The binder covered a surface of the bacterial protein RnfH made up of several strands, the loops beside them, and a helix rich in arginine and lysine. The design was a 77-residue minibinder, and each mutant was built on the incumbent, the best design up to that point. Every structure and effect described here came from computational prediction, and none was confirmed by experiment.

Target sequence: MISIIIAYSTPEKQVEIPLTVEESCTLVVAVKRSGILQQFPEINLSQAIVGIHNKRTALDAGLRDGDRIEIYRPLTMDPKQARLLRAKRGKIRRMVRGEAG

Starting binder: GEDPNEEVELDEEDVKEILKRNIPNLVVDRLEEIDGDNKELVFYDINTKRTYSITFEAEISAFDLLILIQQAWLRPQ

Co-folded model of the target and the binder:
Amino acid sequence: MISIIIAYSTPEKQVEIPLTVEESCTLVVAVKRSGILQQFPEINLSQAIVGIHNKRTALDAGLRDGDRIEIYRPLTMDPKQARLLRAKRGKIRRMVRGEAG
Amino acid sequence: GEDPNEEVELDEEDVKEILKRNIPNLVVDRLEEIDGDNKELVFYDINTKRTYSITFEAEISAFDLLILIQQAWLRPQ
Repeated sequence: MISIIIAYSTPEKQVEIPLTVEESCTLVVAVKRSGILQQFPEINLSQAIVGIHNKRTALDAGLRDGDRIEIYRPLTMDPKQARLLRAKRGKIRRMVRGEAG
Repeated sequence: GEDPNEEVELDEEDVKEILKRNIPNLVVDRLEEIDGDNKELVFYDINTKRTYSITFEAEISAFDLLILIQQAWLRPQ
């Protein structure tokens, strides 16, 4: 048996759930057993980004005693918004400096 | 390339917009170049009053930057 923590935070709420699991337990199984998906229905585990010790980690990864599993919020800026932000910054800077094509 | 995974050089206004849209309690304190290839972002959580710092390669995707920010933010204190 190993002791782990499942961590998730929103701007309003921070949650850590301690869990004891078998040594063969994977990250995805531990997250499902923790009850965190019931507490935060917005978490879509098939699209979730997770990590252990500051590293992005696969959902089927094995665990070690003392692991802290972190569930990250996904980027909500869509590709169009990201393009507009980059284009606005780059094009405005060139126009202000008098660049010509 | 015009998607959130495209690596670009993000400036302070870009990072402010990313945080405002995705994690609005995190506020940019400063974004500085460390050298020609790397930057340091210092940001502040208005709810907890804690300050955080990350170092990253100057060309980075908005997607990857947001992950780095959260890794620092969620680290136990």

## Mutant 1: Q71→P

Q71, in the binder's second helix, hydrogen-bonded to the backbone of target N54 and rested against N54 and Y72. Proline there gave a large predicted loss. The mutant could not be placed reliably on the target, perhaps because proline both removes the side-chain amide and disrupts helical hydrogen bonding.

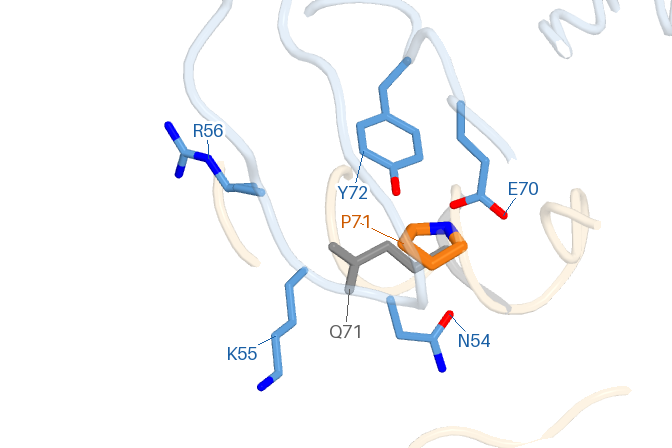
Q71→P laid onto the earlier design's pose near target N54 and Y72, with the old side chain gray, the new one orange and target residues blue. Only one of the repeated predictions is pictured each time, with dashes for its possible hydrogen bonds; the discussion ignores those that don't recur across predictions.

## Mutant 2: L66→I and I67→A

In the same helix, L66 touched target L75, while I67 lay against target I49, R56 and Y72. The double mutant was a poorer predicted binder, and its placement was uncertain. Alanine would cover less of that patch and isoleucine branches closer to the backbone than leucine, so either could have contributed.

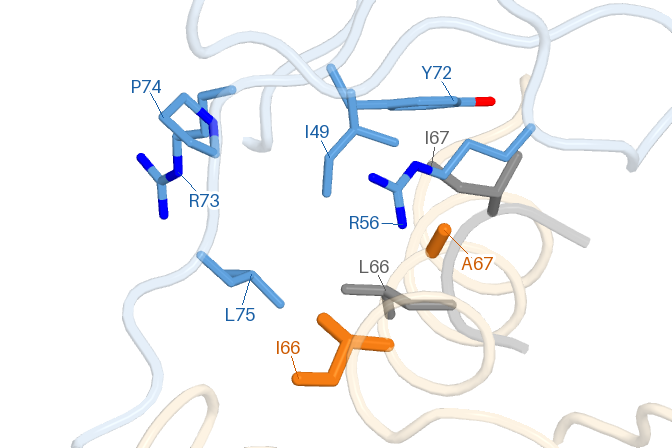
L66→I and I67→A near target I49, R56, Y72 and L75.

## Mutant 3: W73→K

The binder's W73, late in the second helix, covered target S9 and T10. With lysine, predicted binding was sharply reduced, and no dependable binding mode emerged. A flexible, charged chain was probably a poor substitute for a broad ring lying against a strand.

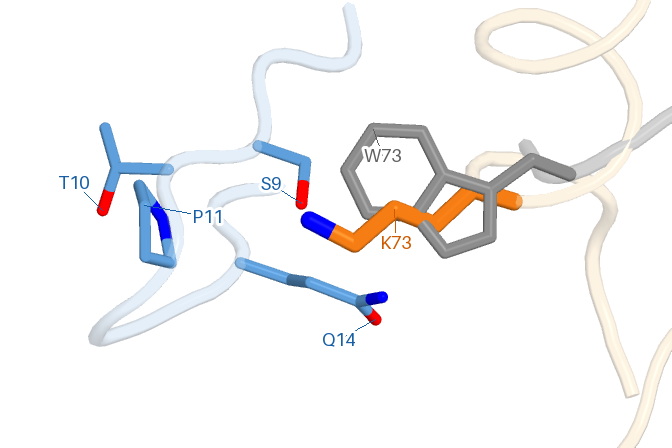
W73→K beside target S9, T10 and P11.

## Mutant 4: E6→A

E6, in the binder's opening loop, only grazed target R86. Replacing it with alanine was expected to hurt. A6 made no consistent contact with the target, but so little had been there before that the contacts did not explain the loss.

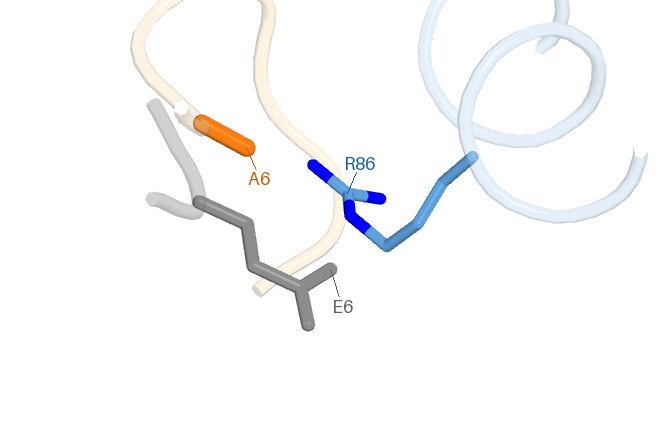
E6→A near target R86.

## Mutant 5: L74→M

Near the end of the second helix, L74 sat against target S9 and Y72, and its backbone hydrogen-bonded to target R68. Methionine produced a large predicted gain and was carried forward. M74 kept the backbone bond and Y72 contact, and traded S9 for target A7, Y8 and E70. Its longer, unbranched chain presumably settled across the strands more easily.

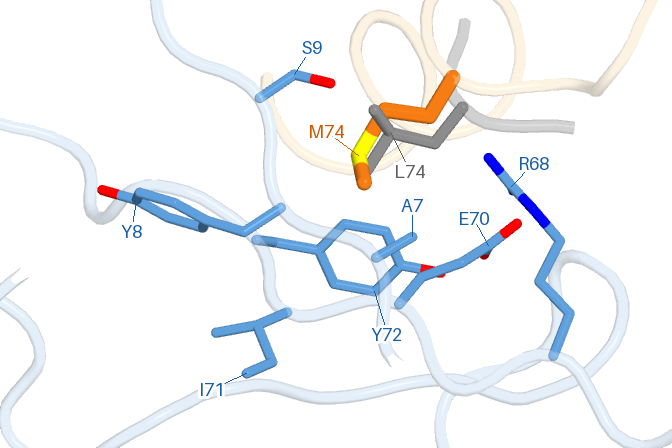
L74→M among target A7, Y8, S9, R68, E70 and Y72.

## Mutant 6: E6→R and N22→R

In the new incumbent, E6 brushed target R89. N22, in the binder's first helix, touched target L75 and hydrogen-bonded to both the backbone and side chain of T76. The pair was expected to reduce affinity greatly, and the complex could not be modelled with confidence. Losing the asparagine's bonds and adding positive charge near a basic target were both plausible causes.

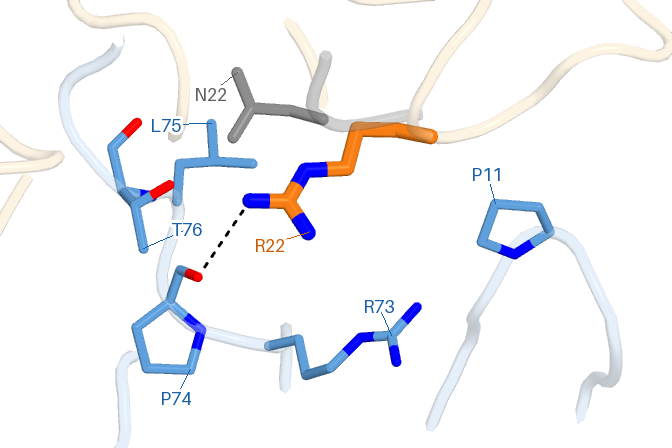
N22→R beside target P74, L75 and T76.

## Mutant 7: I67→L

This time I67, the binder's contact with target I49, R56 and Y72, changed alone. Predicted binding was reduced. Leucine retained only Y72, and the salt bridge from binder D64 to target R56 disappeared. Since the two side chains are isomers, shape probably mattered here as well as hydrophobicity.

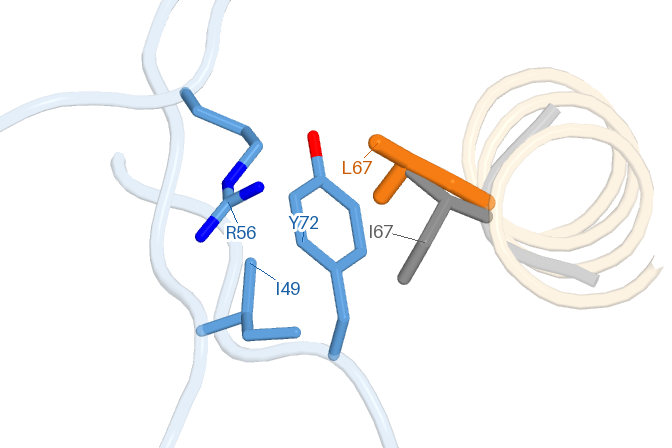
I67→L against target I49, R56 and Y72.

## Mutant 8: E2→K and R21→E

Near the binder's N-terminus, E2 touched target A82 and formed a salt bridge with R86. In the first helix, R21 hydrogen-bonded to target T76, lay along T76, M77 and D78, and paired with the charge of D78. Reversing both charges led to a predicted loss. K2 had no stable contact, and E21 only skimmed target T76 and Q81. Each mutation turned an attractive charge pair into a potentially repulsive one, so neither could be singled out.

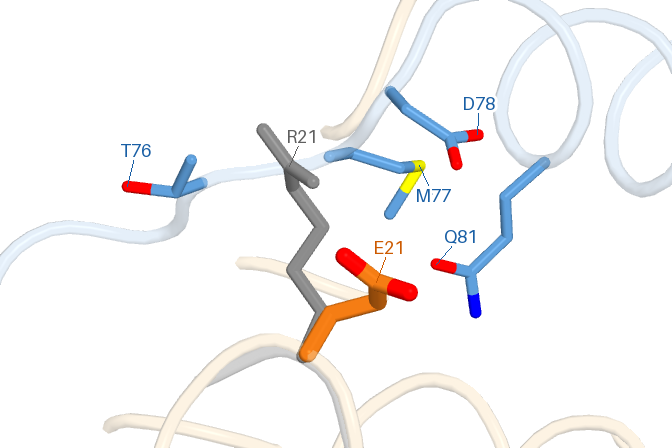
R21→E near target T76, M77, D78 and Q81.

## Mutant 9: E6→L and D14→E

The binder's E6 had marginal contact with target R89, and D14, in the first helix, leaned on target L85. This mutant was a better predicted binder, and both mutations were kept.

L6 packed against target R86 and R89. E14 still touched L85, while adding a salt bridge to target K88 and a backbone hydrogen bond to Q81. The backbone of binder E9 also bonded to K88. Glutamate's extra reach or leucine's fit against the arginine stems could have helped, but the mutations were not separated.

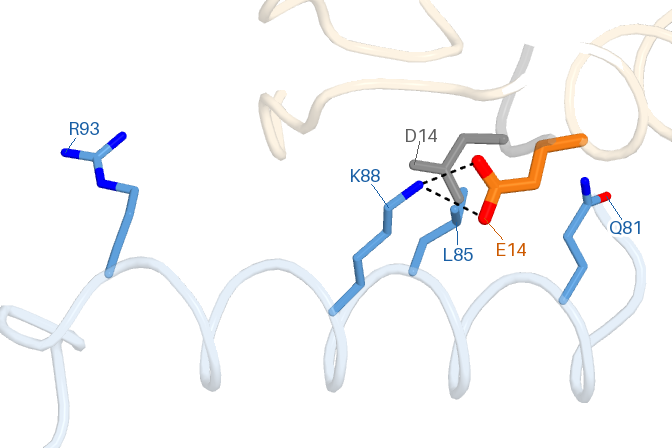
D14→E beside target Q81, L85 and K88.

## Mutant 10: M74→F

The binder's M74 spanned target A7, Y8, E70 and Y72, with its backbone bonded to R68. A large predicted loss followed the switch to phenylalanine. F74 kept most of these contacts and added target S9 and I71, but gave up A7, and binder P76 came away from target R68. The rigid ring may have displaced the helix end where slender methionine could adapt.

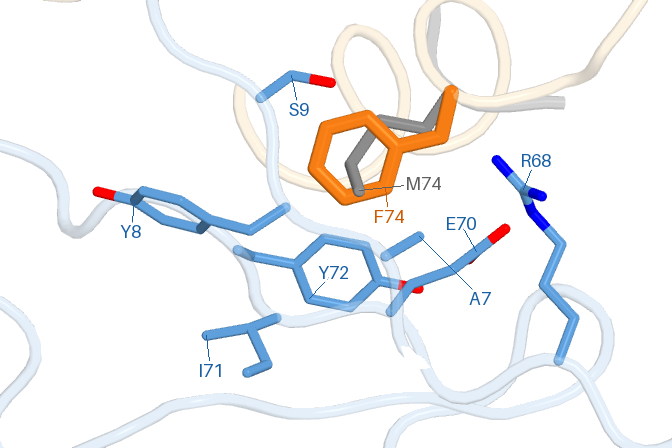
M74→F among target A7, Y8, S9, R68, I71 and Y72.

## Mutant 11: L66→F

In the binder's second helix, L66 touched only target L75. Predicted binding was improved with phenylalanine, and this mutant became the incumbent.

F66 lay across target R73, P74 and L75. Binder R21, I23 and W73 gained packing on target T76, R73 and P11 respectively, while binder P24 left P11 and F63 left L75. The broad ring likely covered this target loop more fully than leucine had.

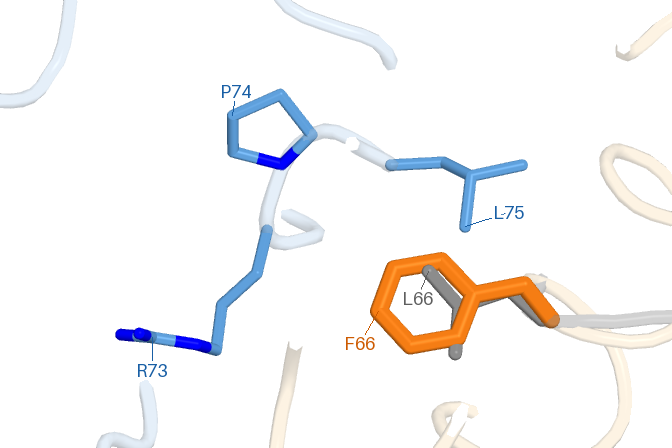
F66 replacing L66 against target R73, P74 and L75.

## Mutant 12: Q71→P on the F66 background

Binder Q71 now hydrogen-bonded to target Y72 as well as the N54 backbone, and packed against both. Proline was expected to hurt badly. It still touched those residues but made neither bond. Target R56 lost its contacts with binder D64 and I67, and target R68 lost binder P76. A new backbone bond from binder N22 to target R73 apparently could not offset what may have been a distorted helix.

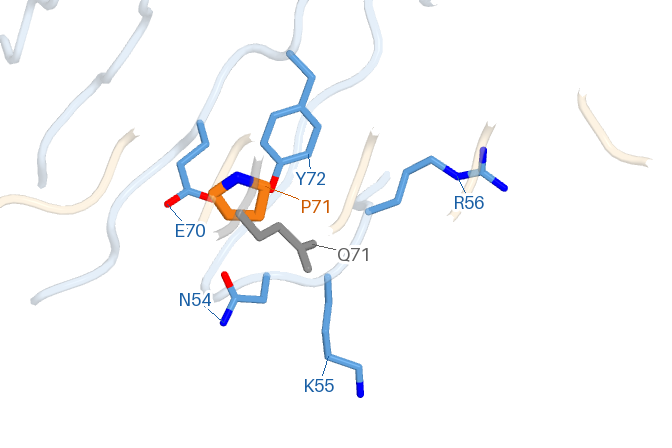
Q71→P near target N54, R56 and Y72.

## Mutant 13: D3→P and Q71→P

D3, in the binder's opening loop, had no regular partner, whereas Q71 bonded to target N54 and Y72. The result was a much poorer predicted binder. P3 touched target A82 and R86, and binder N22 and R75 gained bonds to target R73 and N54. However, P71 again lacked the glutamine's bonds, and binder I67 left target R56. Q71→P was the likely cause, having caused a large loss alone.

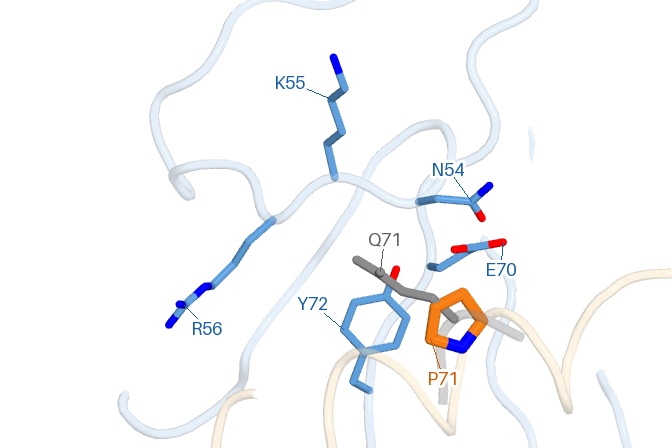
Q71→P beside target N54, R56 and Y72.

## Mutant 14: D3→P

Here the binder's D3, which made no lasting target contact, was the only residue changed. Predicted binding was essentially unchanged, and the incumbent stayed. P3 did not engage the target either, suggesting that this loop position contributed little.

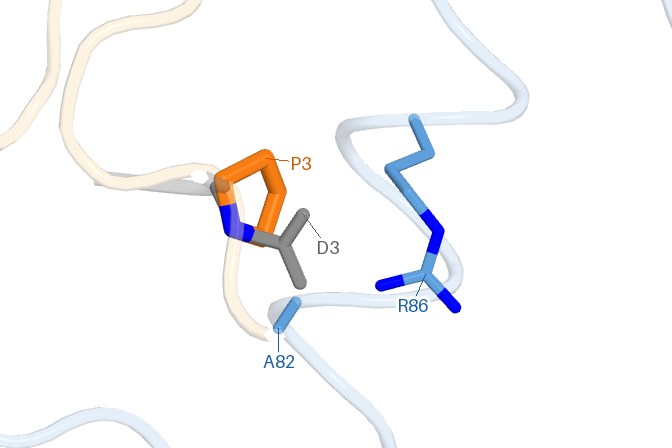
D3→P near target A82 and R86.

## Mutant 15: D3→S

The same unengaged aspartate became serine. There was no appreciable predicted gain or loss, and the mutation was dropped. S3 touched target A82 and hydrogen-bonded to its backbone, but a bond from a presumably mobile terminus may be worth little.

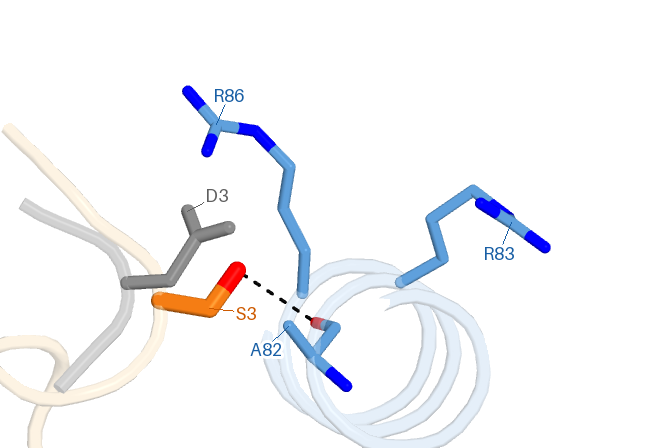
D3→S near target A82, R83 and R86.

## Mutant 16: L6→D

The binder's L6 rested on target R86 and R89. With aspartate, predicted affinity stayed about level, so leucine remained. D6 barely reached R89, and binder R21 stopped packing on target T76. The leucine's contacts thus seemed dispensable, hinting, without proving, that D14→E had mattered more in mutant 9.

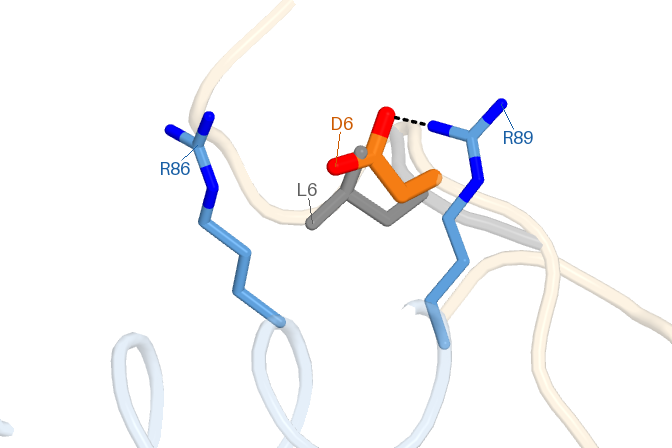
L6→D near target R86 and R89.

## Mutant 17: E17→A and N22→S

In the binder's first helix, E17 just grazed target Q81, while N22 packed on target L75 and T76 and hydrogen-bonded to T76. Together the mutations were expected to reduce affinity severely, and the model found no reliable arrangement. Serine may have been too short to keep the asparagine's bonds, although E17→A could also have contributed.

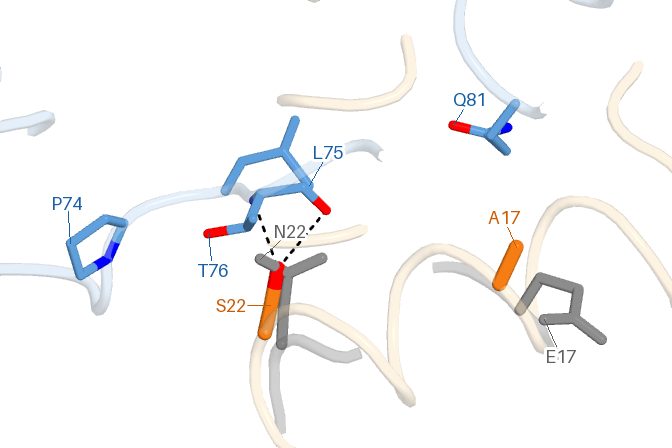
E17→A and N22→S near target L75, T76 and Q81.

## What the predictions favor

The best design overall was mutant 11, carrying E6→L, D14→E, L66→F and L74→M. It was a far better predicted binder than the start, with a confidently modelled interface.

Final binder: GEDPNLEVELDEEEVKEILKRNIPNLVVDRLEEIDGDNKELVFYDINTKRTYSITFEAEISAFDLFILIQQAWMRPQ

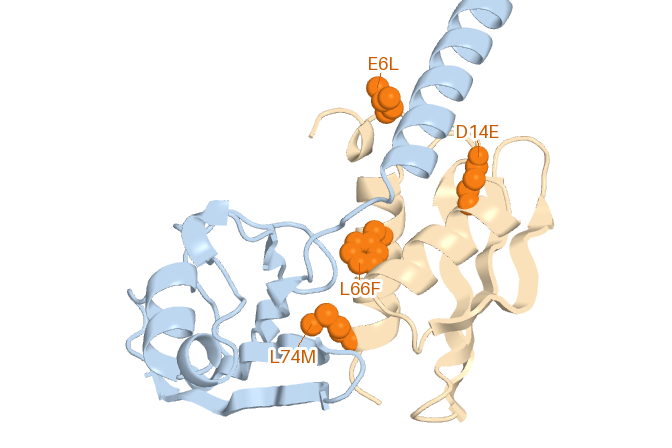
The final complex, with the target pale blue, the binder pale orange and side chains that differ from the start as orange spheres.

The binder's second helix carried the core of the interface, and the predictions favored a particular shape at each site. They preferred an aromatic ring at 66 over the target's R73–L75 loop, isoleucine at 67 against target I49, R56 and Y72, and glutamine at 71 bonding to target N54 and Y72. Tryptophan suited 73, over target S9–P11, and flexible methionine suited 74, across the target strands.

On weaker evidence from paired mutations, they favored polar partners in the first helix: asparagine at 22 and arginine at 21 for target T76, and glutamate at 14 for target K88. Binder position 3 was tolerant, and position 6 accepted leucine or aspartate, although alanine had hurt relative to glutamate.

The predictions argued against proline at 71, lysine at 73, phenylalanine at 74 and leucine at 67, and, less directly, against replacing N22 or reversing charges that pair with the target.